Antibody Fv design against a Paenibacillus DUF5672 domain protein

The target was a DUF5672 domain-containing protein from Paenibacillus, of which this sequence may be a single domain.

Target sequence: MFFVNEAHRKNYESLLNFYASSLPSIEYEVACYILALPEVLKRIPEDHSIKLPFDWVHHWEDENDESTKRLSDAIFYMDDPYKHLVFAGMHMYNGEIFRLNSGLSTWNDTHFQVFIQACKIRGKL

Starting Fv: VH: QVQLQESGPGLVKPSETLSLTCTVSGGSISSSKYRWTWIRQSPGKGLEWIGHILASGTAYYNPSLKSRLTISIDTSKTQFSLKLSSVTAADTAIYYCVREGRYKPEEIWGQGTMVTVSS VL: DIQMTQSPSSLSASVGDRVTITCQASQDVEKYVNWYQQKPGKAPKLLIYDASRLHTGVPSRFSGSGSGTDFTFTISSLQPEDIATYFCQHIFSPSLAFGGGTKVEIK

A model of the two together, with the target as the first chain:
Amino acid sequence: MFFVNEAHRKNYESLLNFYASSLPSIEYEVACYILALPEVLKRIPEDHSIKLPFDWVHHWEDENDESTKRLSDAIFYMDDPYKHLVFAGMHMYNGEIFRLNSGLSTWNDTHFQVFIQACKIRGKL
Amino acid sequence: QVQLQESGPGLVKPSETLSLTCTVSGGSISSSKYRWTWIRQSPGKGLEWIGHILASGTAYYNPSLKSRLTISIDTSKTQFSLKLSSVTAADTAIYYCVREGRYKPEEIWGQGTMVTVSS
Amino acid sequence: DIQMTQSPSSLSASVGDRVTITCQASQDVEKYVNWYQQKPGKAPKLLIYDASRLHTGVPSRFSGSGSGTDFTFTISSLQPEDIATYFCQHIFSPSLAFGGGTKVEIK
Repeated sequence: MFFVNEAHRKNYESLLNFYASSLPSIEYEVACYILALPEVLKRIPEDHSIKLPFDWVHHWEDENDESTKRLSDAIFYMDDPYKHLVFAGMHMYNGEIFRLNSGLSTWNDTHFQVFIQACKIRGKL
Repeated sequence: QVQLQESGPGLVKPSETLSLTCTVSGGSISSSKYRWTWIRQSPGKGLEWIGHILASGTAYYNPSLKSRLTISIDTSKTQFSLKLSSVTAADTAIYYCVREGRYKPEEIWGQGTMVTVSS
Repeated sequence: DIQMTQSPSSLSASVGDRVTITCQASQDVEKYVNWYQQKPGKAPKLLIYDASRLHTGVPSRFSGSGSGTDFTFTISSLQPEDIATYFCQHIFSPSLAFGGGTKVEIK
């Protein structure tokens, strides 16, 4: 399995253990693989009100008013290549629309290897 | 009523530092609900985001300007400022300060100040 | 960085005409596009946010649509006071890039 560094691997194992009792699924494994990236994980709030892997991506000022939905600061200030890896992970996790050309236009070789490994996880390859 | 007003010299010599201050009146500048933003408009080239600063003091810069740019905030004076070093004629523009809402589409623009870079 | 490509750069139309301006983002920006009106000597004024939502006090003849990469701004019936330059902007990331602008004139 490809990891960008040792921290990515350790983060992945930790996230799998953290979520093992709630959502043991292939969608879940791909989510943890993406969230485990050091550049992604450092942006995720350390607050245990986060229930699902991608709950931190958007904020609502009023949960009952869709017009108040905004990108969270975590995603807004994230470097664009990692934003697109998060969006690709969301697509693989729950079917949210992702435009592959947007990712490919911003990814270097390492980012692309992460995307390919996520695809292998999601496809059980 | 919250109002923003740019101030600073209208003429700056090449290679010198452009320094602008935005004074905020009718409200505080300490809220985490806003970004304090500089935008410029050059003749014939349209609008360009320069950067912004949060009340915490964290600043974000346009990569094309980052090496020459400092944005700072002084909550006690209700001001935020721009310093752009080593200016050239390409930095001639109208400079706007803007309060942008982080969570709502609320924007308050200053009236703009013309800065000319010339010998 | 995300680029916004706006077209046309200028147009002339008669009072009462429907006017359409387009922007294309170089990356998916979801719905996070603003449209501004700028009259000579004035700061830009926000008209449309989140691609399609009218800002407070904006006349209903102004509208916007789109998501992802392709965005459209429309004036349903051009009025004399609508002579201005119009800009799109993404607010998806800190680069906050603007389109090049569209100057709208009356024939």

The site was largely helical, with some strand and loop. It included aromatic target residues (Phe76, Tyr77, Phe87), acidic ones (Glu61, Asp73, Asp80) and basic ones (Arg70, Lys83, Arg99).

All structures and binding effects here came from computer prediction, not laboratory measurement. Numbering is sequential along each chain, and residues marked heavy or light belong to the antibody. Each trial was made on, and compared with, the best design so far, called the baseline.

Trial 1. Replacing light Ser93 with Glu had a large negative predicted effect. The serine, in CDR-L3, had only grazed target Phe76, Asp80 and Lys83, and the variant could not be docked reliably. A longer, acidic side chain may have been crowded there or repelled by Asp80.

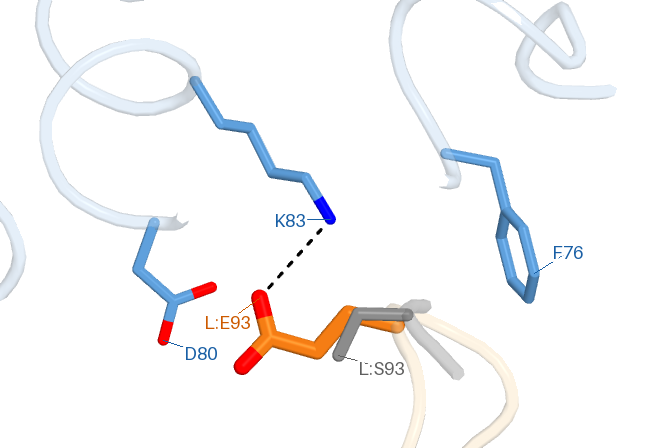
Light Ser93 to Glu near target Phe76, Asp80 and Lys83, with the old side chain gray, the new one orange and target residues blue. Each close-up shows one of several predicted models, with close polar atoms joined by dashes; the description keeps to bonds found in a majority of the models.

Trial 2. With light Ser93 changed to Trp, predicted affinity was lower. The binding arrangement was again uncertain. Since an acid and a neutral aromatic both fared worse than serine, limited room seemed a likelier common cause than charge.

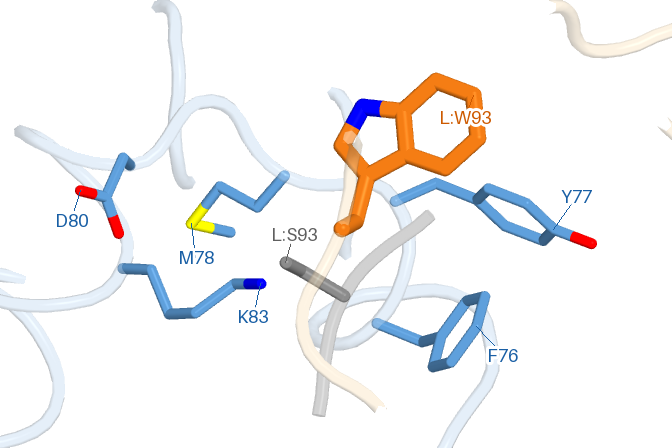
Light Ser93 to Trp, with target Phe76, Tyr77, Met78, Asp80 and Lys83.

Trial 3. Light Tyr32 to Lys lowered predicted affinity. The CDR-L1 tyrosine had rested against target Leu71, while the lysine variant had no dependable placement. A flexible, charged chain was probably a poor substitute for a ring on that nonpolar surface.

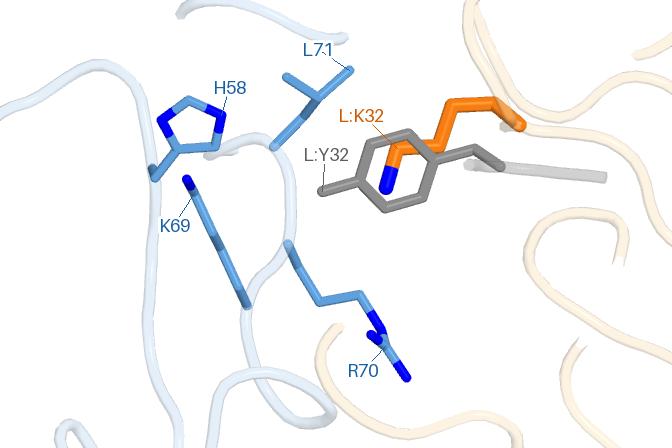
Light Tyr32 to Lys, with target His58, Lys69, Arg70 and Leu71.

Trial 4. Light Asp28 to Ile and light Asp50 to Gly together had a negative predicted effect. The aspartates, in CDR-L1 and CDR-L2, had formed salt bridges with target Arg99 and Arg70 respectively. No trustworthy complex emerged without them. Lost charge pairing was a plausible cause, but neither replacement was tried alone.

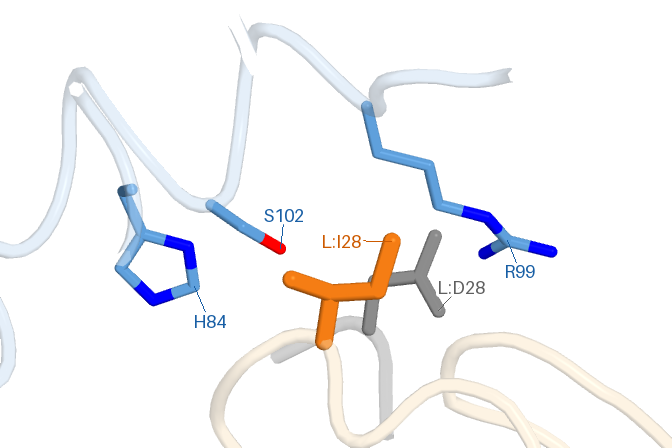
Light Asp28 to Ile, with target His84, Arg99 and Ser102.

Trial 5. Light Ser93 to Glu, combined with light Pro94 to Ile, gave lower predicted affinity. The proline had lain against target Phe76 and Tyr77, and the variant's position on the target was unresolved. Glu93 had already been unfavorable alone, so this said little about isoleucine.

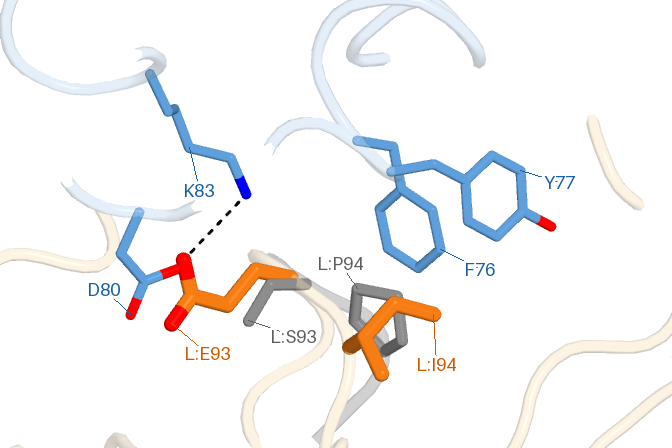
Light Ser93 to Glu and Pro94 to Ile, with target Phe76, Tyr77, Asp80 and Lys83.

Trial 6. Light Pro94 to Tyr had a positive predicted effect. The tyrosine kept the packing against target Phe76 and Tyr77 and added a hydrogen bond between its backbone and that of Phe76. Proline lacks an amide hydrogen and restricts the backbone, so removing it may have let CDR-L3 fit better. This became the baseline.

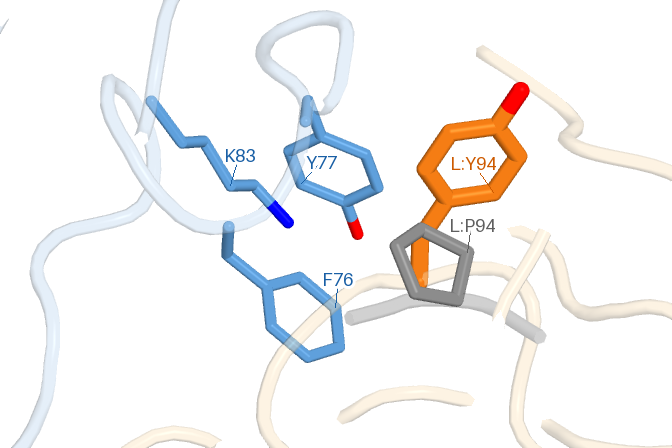
Light Pro94 to Tyr, with target Phe76, Tyr77 and Lys83.

Trial 7. Changing light Ile91 to Tyr left predicted affinity about the same. The isoleucine had only brushed target Phe76, and the tyrosine brushed both Phe76 and Arg70. The extra bulk found no firm contact and was not kept.

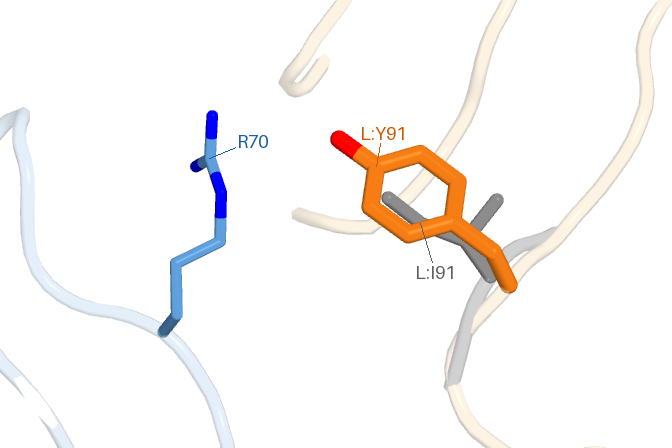
Light Ile91 to Tyr, with target Arg70.

Trial 8. For light Phe92 to Val, the predicted effect was negative. The phenylalanine had packed against target Leu71, Lys83, His84 and Phe87, with its backbone hydrogen-bonded to Lys83. Valine reached only Leu71, apparently too short to span the patch. New contacts from light Asp1 to target Asp80 and light Tyr32 to target Arg70 did not compensate.

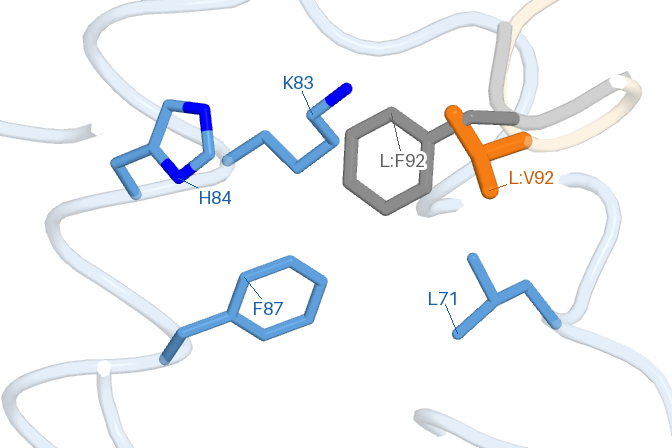
Light Phe92 to Val, with target Leu71, Lys83, His84 and Phe87.

Trial 9. Predicted affinity fell when heavy Arg35 was replaced with Lys. In the baseline, this CDR-H1 arginine formed a salt bridge with target Asp73, packed against Phe76 and hydrogen-bonded to Tyr77. Lysine merely skimmed the rings, and the contacts of light Gln27 with target Asp80 and light Leu96 with target Phe76 also disappeared. Arginine's reach and flat guanidinium group evidently offered more than charge alone.

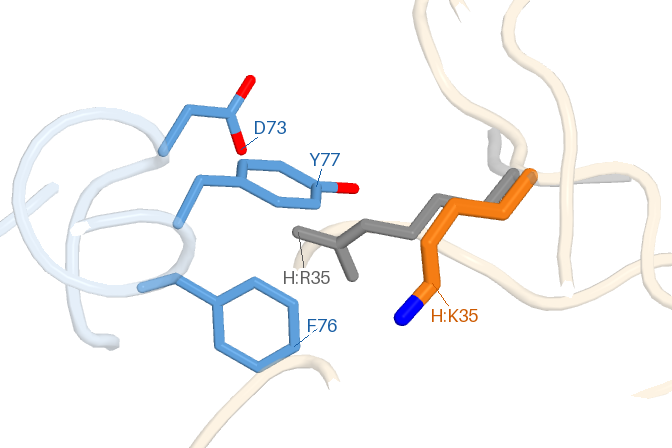
Heavy Arg35 to Lys, with target Asp73, Phe76 and Tyr77.

Trial 10. Light Arg53 to His with light Phe92 to Leu gave lower predicted affinity. Histidine, in CDR-L2, preserved the packing against target Ser67. Leucine held target Lys83 and Phe87 but lost Leu71, His84 and the backbone hydrogen bond. This echoed the valine result, although a cost from histidine could not be excluded.

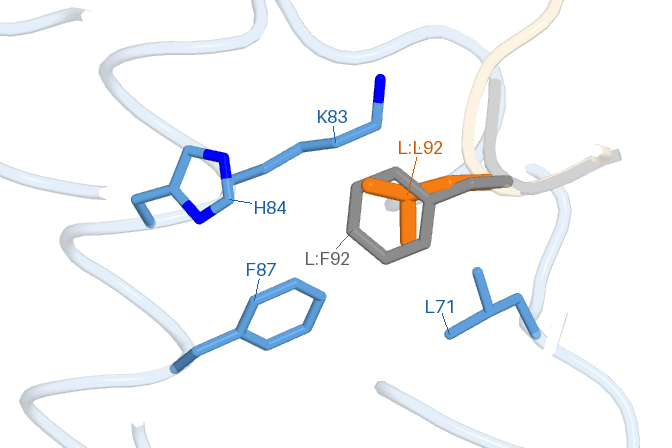
Light Phe92 to Leu, with target Leu71, Lys83, His84 and Phe87.

Trial 11. With light Glu30 replaced by Gln, predicted affinity was higher. The CDR-L1 glutamate had made only glancing contact with target Leu71 and Phe87, whereas glutamine settled against Phe87. A neutral amide probably cost less to shield from water beside these nonpolar residues. Gln30 joined the baseline.

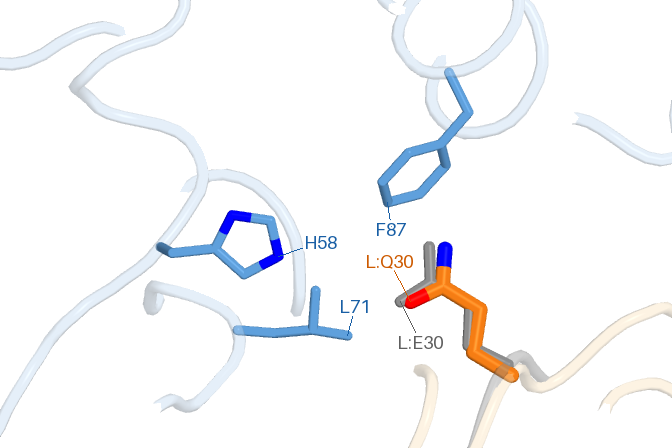
Light Glu30 to Gln, with target His58, Leu71 and Phe87.

Trial 12. The predicted effect of light Leu96 to Gly was neutral. The CDR-L3 leucine had packed against target Phe76, and glycine made no lasting contact, so that packing seemed to contribute little. The baseline kept leucine.

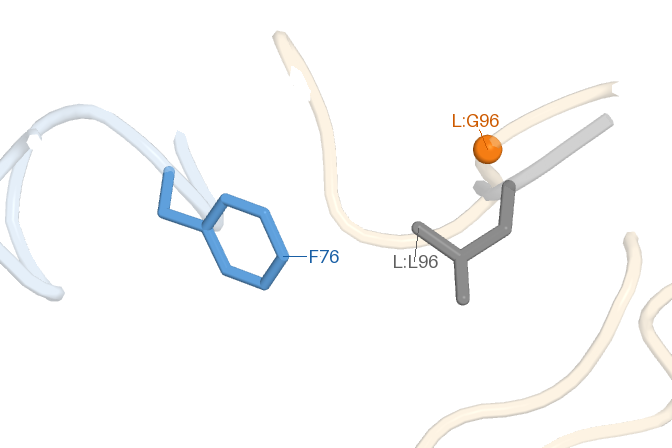
Light Leu96 to Gly, with target Phe76.

Trial 13. Light Lys31 to Gly left predicted affinity essentially unchanged. Fleeting contacts with target Glu66 and Lys69 vanished, suggesting that this CDR-L1 side chain was peripheral. The replacement was not adopted.

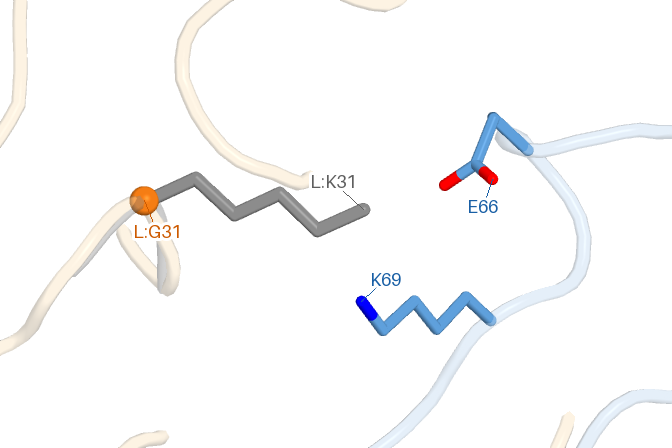
Light Lys31 to Gly, with target Glu66 and Lys69.

Trial 14. Heavy Tyr103 to Arg and light Ile91 to Gly together raised predicted affinity. The CDR-H3 arginine retained tyrosine's packing against target His59 and added a hydrogen bond from its own backbone to target Arg70. Glycine, like isoleucine, hardly met target Phe76. Elsewhere, light Lys31 gained a hydrogen bond to the target Lys69 backbone, light Asp28 shifted its packing from target Arg99 to Ser102, and light Gln27 lost its bond to target His84. The loops may have settled differently, but neither replacement could be credited alone. Both entered the baseline.

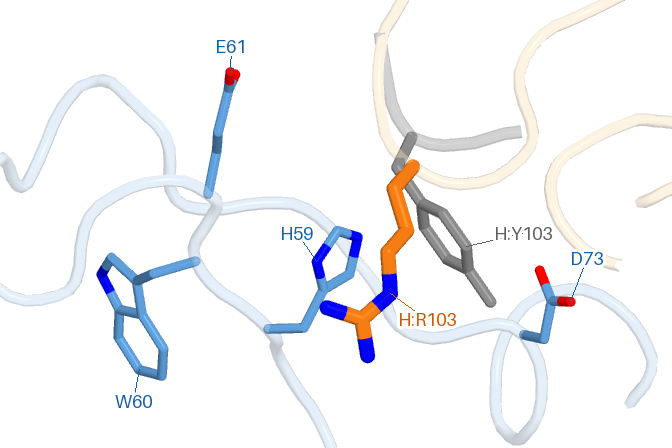
Heavy Tyr103 to Arg, with target His59, Trp60, Glu61 and Asp73.

Trial 15. For light Tyr32 to Leu plus light Arg53 to Ser, predicted affinity was lower. The tyrosine had been packing against target Arg70 and Leu71 and hydrogen-bonding to the Leu71 backbone; leucine kept only the Leu71 packing. Serine lost arginine's hydrogen bond to the target Ser67 backbone. Light Asp28 and Lys31 also lost hydrogen bonds, while light Gln27 regained one. Either replacement could have been responsible.

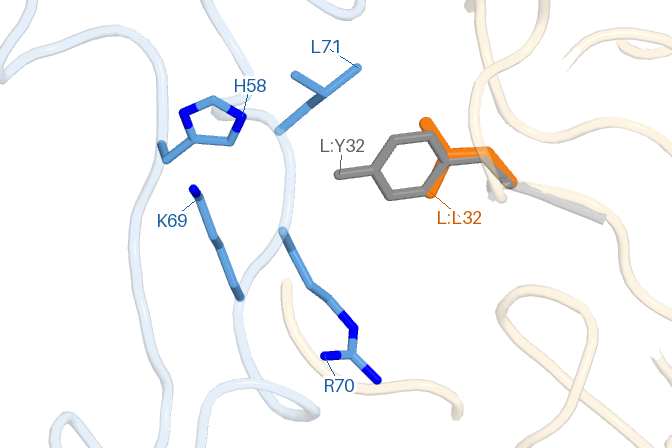
Light Tyr32 to Leu, with target His58, Lys69, Arg70 and Leu71.

Trial 16. Light Tyr32 to Leu alone had a negative predicted effect. Again only the packing against target Leu71 survived at this position. Light Asp28 also lost its hydrogen bond to target Ser102, and light Gln30 left target Phe87. Taken with the lysine result, this suggested that tyrosine's ring and hydroxyl supported the fit of CDR-L1.

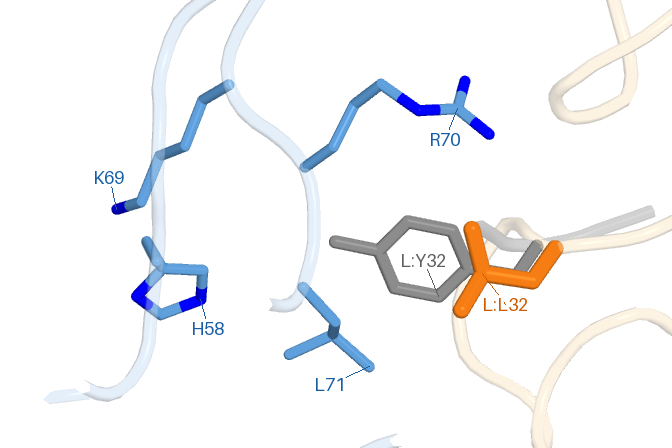
Light Tyr32 to Leu, with target His58, Lys69, Arg70 and Leu71.

Trial 17. Light Arg53 to Lys with light Tyr94 to Ile gave higher predicted affinity. Lysine kept the hydrogen bond to the target Ser67 backbone and added packing against that residue. Isoleucine still lay against target Phe76 and Tyr77 but lacked the backbone bond gained in trial 6, so that bond was not essential. Light Phe92 also lost its bond to target Lys83 and its contact with His84. The contacts did not readily explain the gain, and neither replacement was isolated. Both were kept.

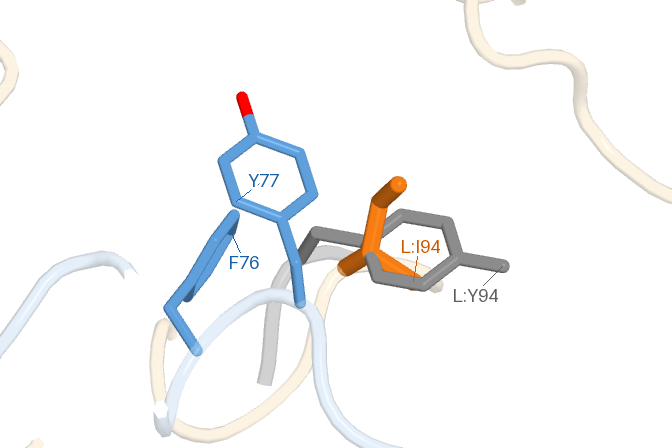
Light Tyr94 to Ile, with target Phe76 and Tyr77.

The trial 17 design was the best overall, with a confidently modelled interface and much higher predicted affinity than the start. It carried heavy Arg103 and light Gln30, Lys53, Gly91 and Ile94.

Final Fv: VH: QVQLQESGPGLVKPSETLSLTCTVSGGSISSSKYRWTWIRQSPGKGLEWIGHILASGTAYYNPSLKSRLTISIDTSKTQFSLKLSSVTAADTAIYYCVREGRRKPEEIWGQGTMVTVSS VL: DIQMTQSPSSLSASVGDRVTITCQASQDVQKYVNWYQQKPGKAPKLLIYDASKLHTGVPSRFSGSGSGTDFTFTISSLQPEDIATYFCQHGFSISLAFGGGTKVEIK

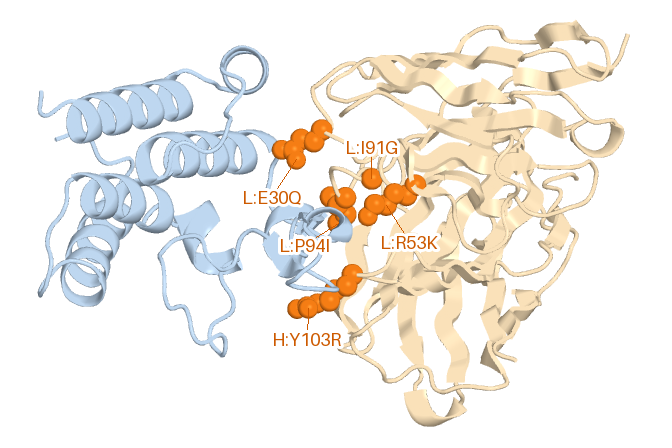
The final complex, with the target pale blue, the antibody pale orange and side chains that differ from the start as orange spheres.

Against this target, the predictions favored aromatic packing surrounded by paired charges. The best-supported choices were heavy Arg35 against target Asp73, Phe76 and Tyr77, light Phe92 across target Leu71, Lys83 and Phe87, and light Tyr32 at target Arg70 and Leu71. They also favored a small serine at light 93, a neutral glutamine at light 30, and tyrosine or isoleucine at light 94 to cover target Phe76 and Tyr77.

Light Asp28 and Asp50, tested only as a pair, supplied acids for target Arg99 and Arg70. Heavy Arg102 and Lys104 paired with target Asp73 and Glu61, and heavy His52 and Tyr60 met target Tyr77, but these were never varied. Heavy Arg103, light Gly91 and light Lys53 were favored only in combinations, while light 31, 91 and 96 tolerated substitution.

The predictions argued against bulk or acid at light 93, aliphatic side chains at light 92, leucine or lysine at light 32, lysine at heavy 35, and removing both light-chain aspartates at 28 and 50.